# Shaping a helical minibinder against a thioredoxin-like protein

A tyrosine is the lone aromatic residue in the helical binding site of this target, a thioredoxin-like fold domain-containing protein. Its neighbours include leucine, methionine, glycines and arginines.

Target sequence: MVNKFLMFTKDSCGPCGLVKRYLNALKDHRTEVIEEIQLEDFSDEPIPEENLALAKKYEVTATPVLVVTNSEGKMLGKYTGGMQITQSIRKLFDEYV

Starting binder, 80 residues: SLRDEIDRLIRELERLIRRVRRDPYARELLRFAERALRQIKRSVREGLKEDDDVVILLKEAIAFIEEQWRKIRERRRRNQ

All structures and outcomes here are computed, and none has been tested by experiment. Each variant is made from the parent, the best design at that point, and compared with it.

## Helix 3 and the neighbouring loop

What does Glu60→Val do in the binder's helix 3? It is predicted to be neutral, so the parent stays. Glu60 forms a salt bridge with target Arg21 and rests against Ala25, whereas valine lies against target Arg21 and Tyr22. Binder Asp53 also stops packing against target Arg90. New nonpolar contact may offset these losses.

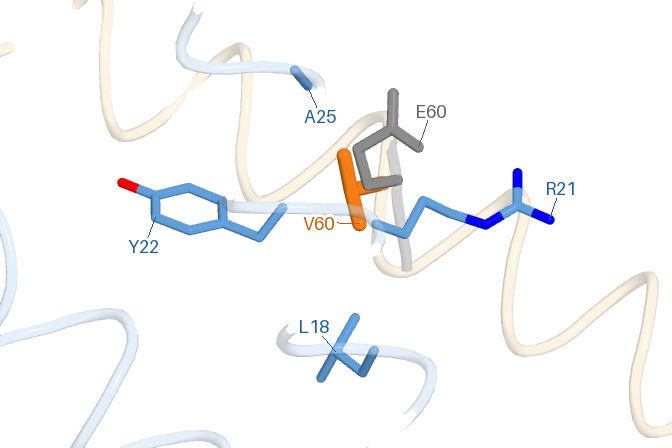
Glu60→Val beside target Leu18, Arg21, Tyr22 and Ala25, with the old side chain gray, the new one orange and target residues blue. Dashes in these pictures mark polar contacts in a single prediction; a bond that most other predictions lack is treated as absent in the text.

How does Leu48→Lys fare in the binder's loop? Predicted binding is stronger, and this variant becomes the parent. Leucine has no consistent target contact, and lysine only grazes target Gln87. That hardly explains the gain, though a charged side chain may suit a loop near water.

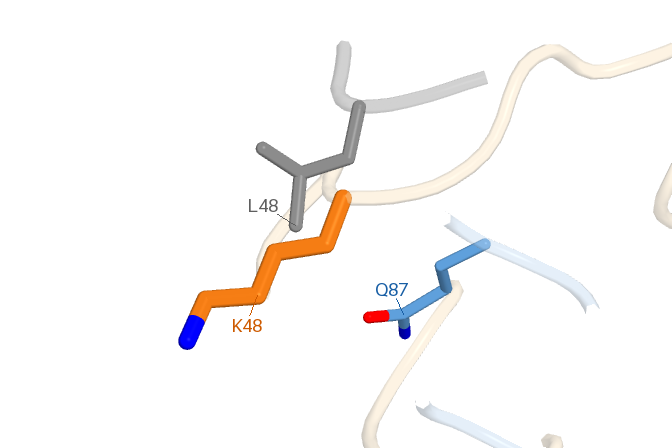
Leu48→Lys beside target Gln87.

## The face around target Leu18 and Arg21

What follows from Phe32→Ile in the binder's helix 2? The substitution is predicted to be strongly deleterious. Phenylalanine covers target Gly14, Pro15 and Leu18, while the shorter, branched isoleucine loses Leu18. The ring's reach and flat shape probably matter as well as its hydrophobicity.

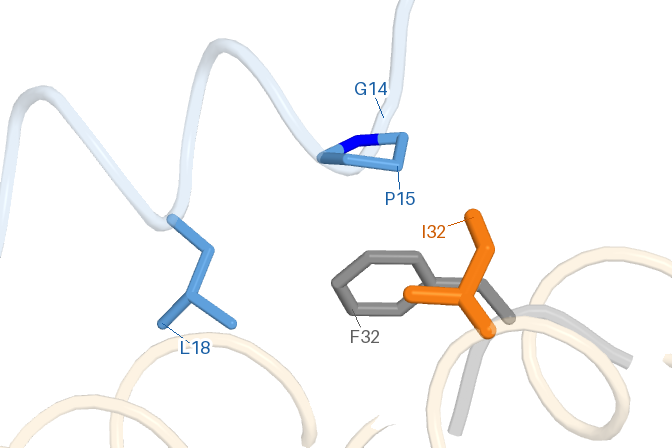
Phe32→Ile with target Gly14, Pro15 and Leu18.

And Glu60→His, in helix 3? Predicted binding is far weaker. The parent's glutamate touches target Ala25 and pairs with Arg21, but the variant has no reliably modelled placement. Since valine is tolerated here, the ring is a likelier culprit than the lost charge alone.

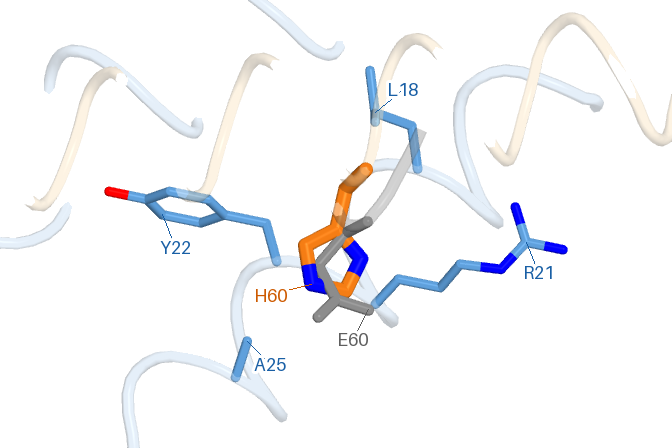
Glu60→His with target Leu18, Arg21, Tyr22 and Ala25.

What if helix 3 takes Leu57→Tyr and Phe64→Asp together? The pair is predicted to be highly deleterious. Tyr57 keeps leucine's contacts with target Leu18, Tyr22 and Met83 and adds Gly82 and Thr86. Asp64 retains target Arg21 but gives up Gly14, Gly17 and Leu18. Elsewhere, binder Asp52 gains a salt bridge to target Arg90, and binder Asp53 touches and hydrogen-bonds to target Tyr22.

Glycines leave a shallow surface that a ring can cover well, so losing Phe64 is a plausible cause, although neither substitution is tested alone.

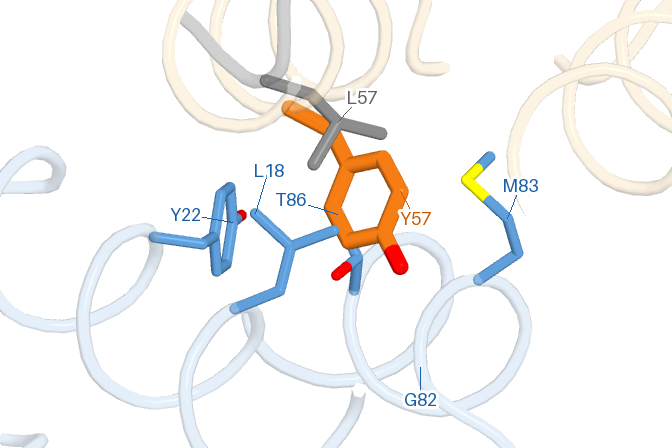
Leu57→Tyr with target Leu18, Tyr22, Gly82, Met83 and Thr86.

How does the same helix respond to Ala61→Lys with Phe64→Met? Predicted binding weakens sharply, and no dependable bound arrangement emerges. In the parent, Ala61 sits against target Leu18, and Phe64 spans target Gly14, Gly17, Leu18 and Arg21. A long, charged lysine could crowd the leucine, flexible methionine could be a poor replacement for the ring, or both.

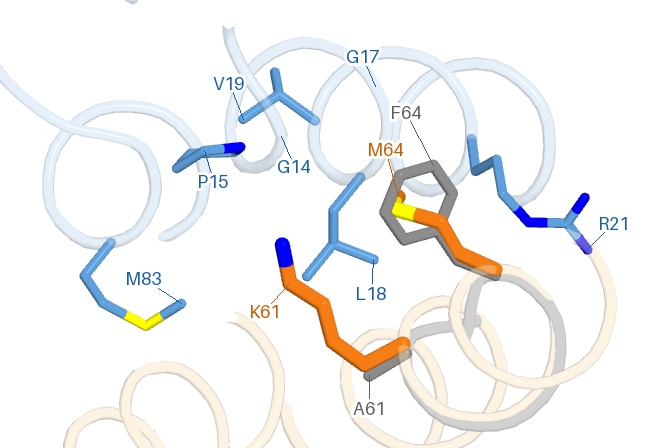
Ala61→Lys and Phe64→Met laid onto the parent's pose, with target residues including Gly14, Gly17, Leu18 and Arg21.

## Along the target's helices, from Gln87 to Arg21

What is the effect of Lys49→Met in the binder's loop? It is predicted to be beneficial and joins Lys48 in the new parent. Lysine's hydrogen bond to target Thr86 gives way to methionine lying against target Tyr22 and Gln87. A pliable nonpolar chain suits an aromatic surface, and may be worth more than a hydrogen bond for which water competes.

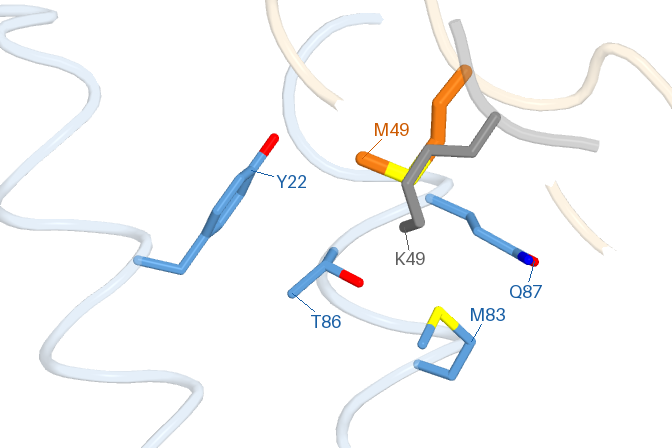
Lys49→Met with target Tyr22, Met83, Thr86 and Gln87.

What does Glu67→Pro do in helix 3? Predicted binding is about unchanged, and the parent is kept. Glutamate's salt bridge to target Arg21 disappears, and proline makes no lasting contact. The bridge seems dispensable, perhaps because binder Glu60 also pairs with that arginine. Proline's usual disruption of helices brings no evident penalty here.

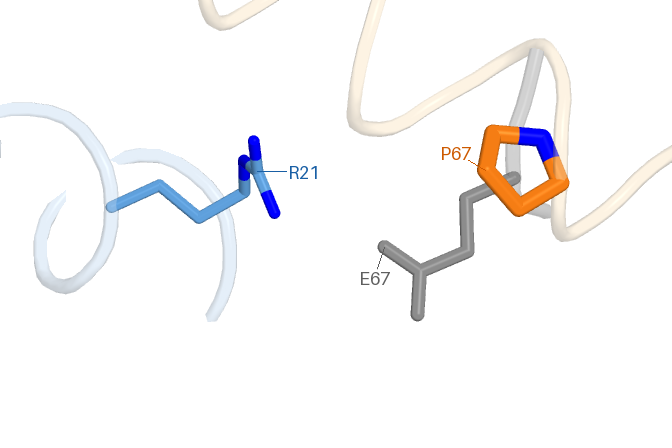
Glu67→Pro beside target Arg21.

How about Gln39→His in helix 2? The prediction is neutral, so glutamine stays. Both side chains lean on target Met83, while binder Leu57 shifts from target Met83 to Thr86. This looks like an even exchange.

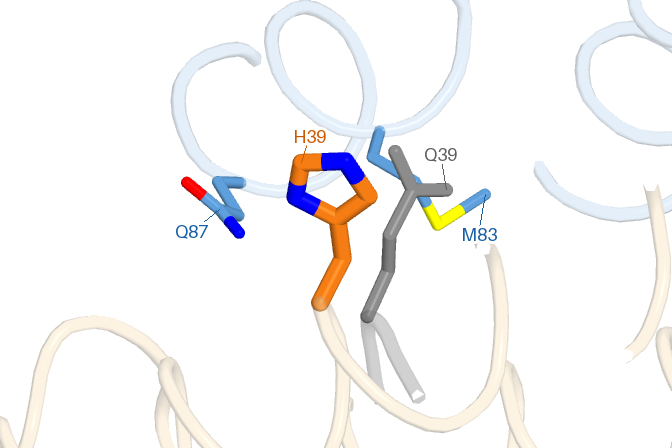
Gln39→His with target Met83 and Gln87.

Back in the loop, what comes of Lys48→Tyr? It is predicted to be neutral and is not carried forward. Lysine rests against target Gln87 in this parent, and tyrosine does likewise, suggesting that positive charge is not essential here.

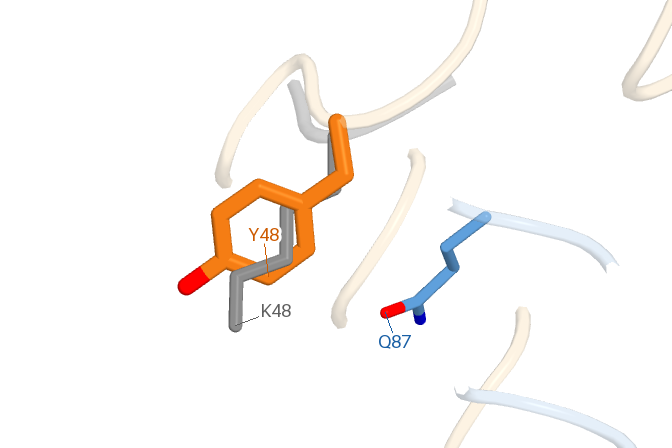
Lys48→Tyr beside target Gln87.

With Met49 now in the binder, how does Glu60→His fare? Predicted binding is again much weaker. This time histidine is placed against target Arg21 and Ala25, like glutamate, but without the salt bridge. Valine also loses that bridge, at no apparent cost in the earlier parent, so histidine may fit poorly or offer nothing in compensation.

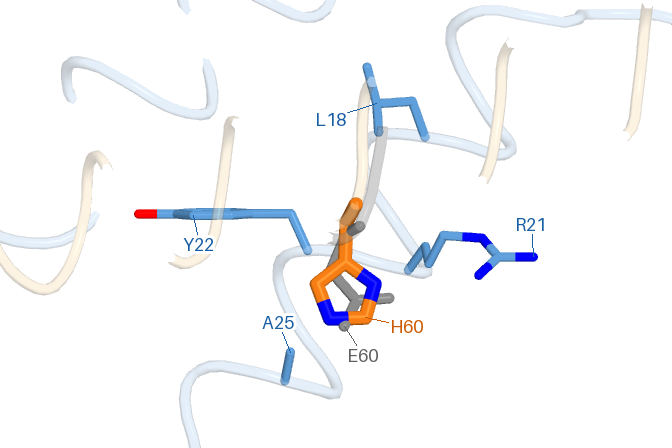
Glu60→His among target Leu18, Arg21, Tyr22 and Ala25.

What does Glu60→Tyr do at the same position? It is predicted to be severely deleterious. The variant cannot be placed with confidence, so what replaces glutamate's contacts with target Arg21 and Ala25 is unknown. Alongside histidine and valine, it suggests that bulky rings do not fit here.

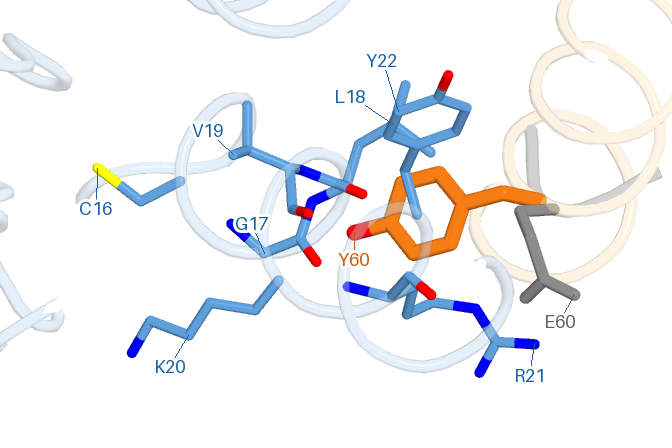
Glu60→Tyr laid onto the parent's pose, with target residues Cys16 through Tyr22.

## Helix 2 and target Met83

What happens when Gln39→Glu puts a negative charge on helix 2? Predicted binding holds about steady, and the parent stays. Glutamate touches target Met83 as glutamine does. Their shapes are nearly identical, and an uncharged methionine probably does little to distinguish them.

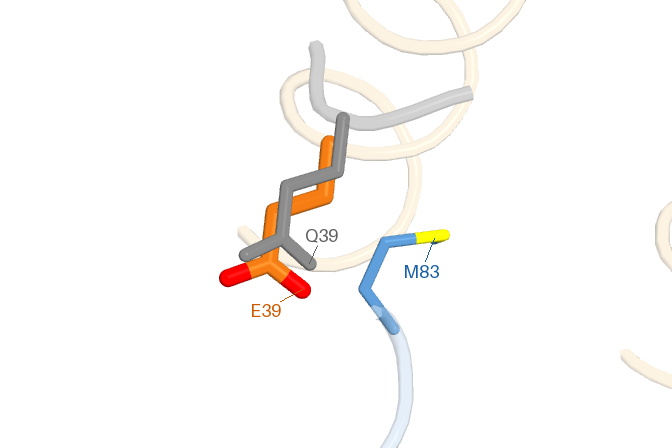
Gln39→Glu beside target Met83.

And Ala36→Glu combined with Gln39→Lys, on the same helix? Together they are predicted to be beneficial, and both enter the parent. Ala36 has no persistent target contact, whereas Glu36 reaches target Leu18. Lys39 maintains the contact with target Met83.

Long charged side chains can lay their carbon stems on nonpolar residues while their tips stay in water. Opposite charges a turn apart may also steady the helix. Neither substitution is isolated, so the credit belongs to the pair.

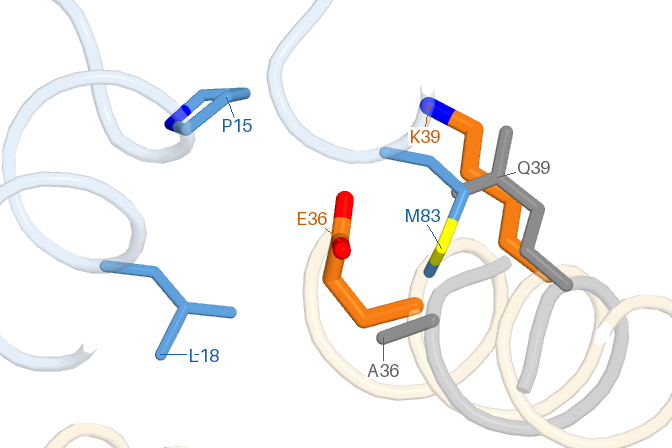
Ala36→Glu and Gln39→Lys with target Pro15, Leu18 and Met83.

## Around target Tyr22 and Arg90

What does lengthening an acid by Asp53→Glu do in helix 3? The substitution is predicted to be neutral, and aspartate is retained. Either acid lies against target Arg90 and forms a salt bridge with it. Binder Asp52 gains a bridge to the same arginine, without evident benefit.

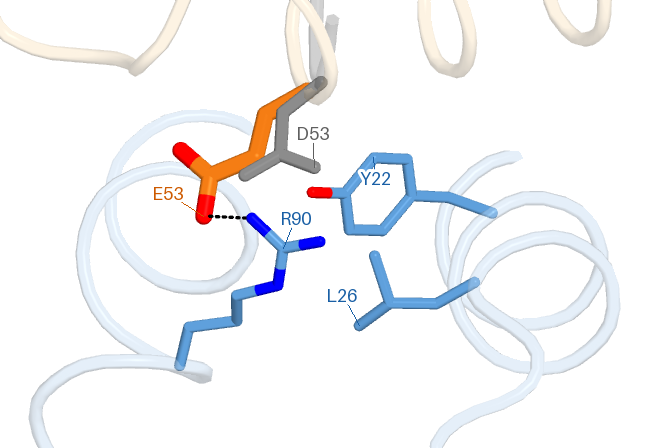
Asp53→Glu with target Tyr22, Leu26 and Arg90.

A turn further along, what follows from Ile56→Asp? Predicted binding is far weaker. Isoleucine covers target Tyr22 and Ala25, while aspartate merely brushes Tyr22. Binder Glu60 gains contact with that tyrosine, but binder Met49 loses it, and binder Lys39 leaves target Met83. A short, charged side chain on this nonpolar patch appears to unsettle the wider interface.

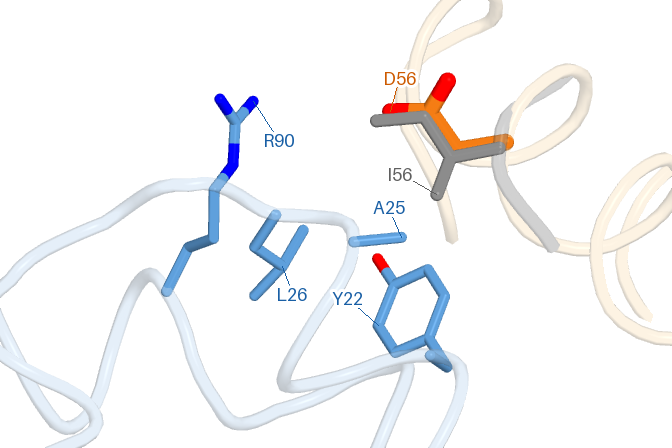
Ile56→Asp with target Tyr22, Ala25, Leu26 and Arg90.

How do Lys48→His in the loop and Asp53→Trp in helix 3 fare together? They are predicted to be strongly deleterious, and the complex has no trustworthy geometry. In the parent, Lys48 meets target Gln87 and Asp53 pairs with target Arg90. Tryptophan adds bulk and cannot form that salt bridge, making it the likelier cause, but histidine may contribute.

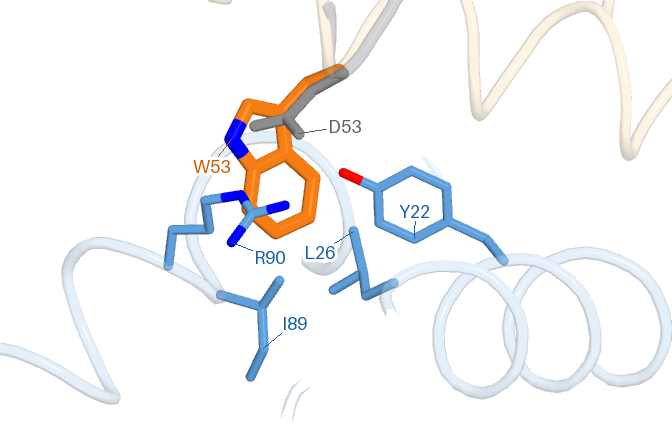
Asp53→Trp laid onto the parent's pose, with target Tyr22, Leu26, Ile89 and Arg90.

## The whole interface

The best design carries Ala36→Glu, Gln39→Lys, Leu48→Lys and Lys49→Met. Its predicted binding is far stronger than the starting binder's. The interface is confidently modelled and includes a hydrogen bond from binder Ser43 to target Gln87.

Final sequence: SLRDEIDRLIRELERLIRRVRRDPYARELLRFAERELRKIKRSVREGKMEDDDVVILLKEAIAFIEEQWRKIRERRRRNQ

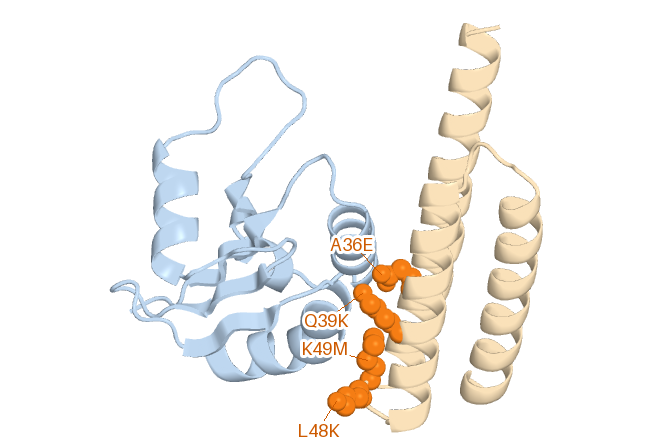
The final complex, with the target pale blue, the binder pale orange and side chains that differ from the start as orange spheres.

The predictions favor nonpolar cover over the target's Gly14, Pro15, Gly17 and Leu18. Binder Phe32 supplies part of it. Phe64 and a small Ala61 probably matter too, though that evidence comes from paired substitutions. Around target Tyr22, they favor hydrophobic side chains such as binder Met49 and Ile56, with Leu57 alongside.

Polar binder residues complete the favored interface: an acid at 53 facing target Arg90, glutamate (or valine) at 60 facing target Arg21, lysine or tyrosine at 48, and Glu36 together with Lys39. Positions 39 and 67 tolerate the single substitutions tried. The predictions argue against rings at 60, aspartate at 56 and loss of the ring at 32, and less certainly against replacing Phe64 or putting bulky residues at 53 or 61.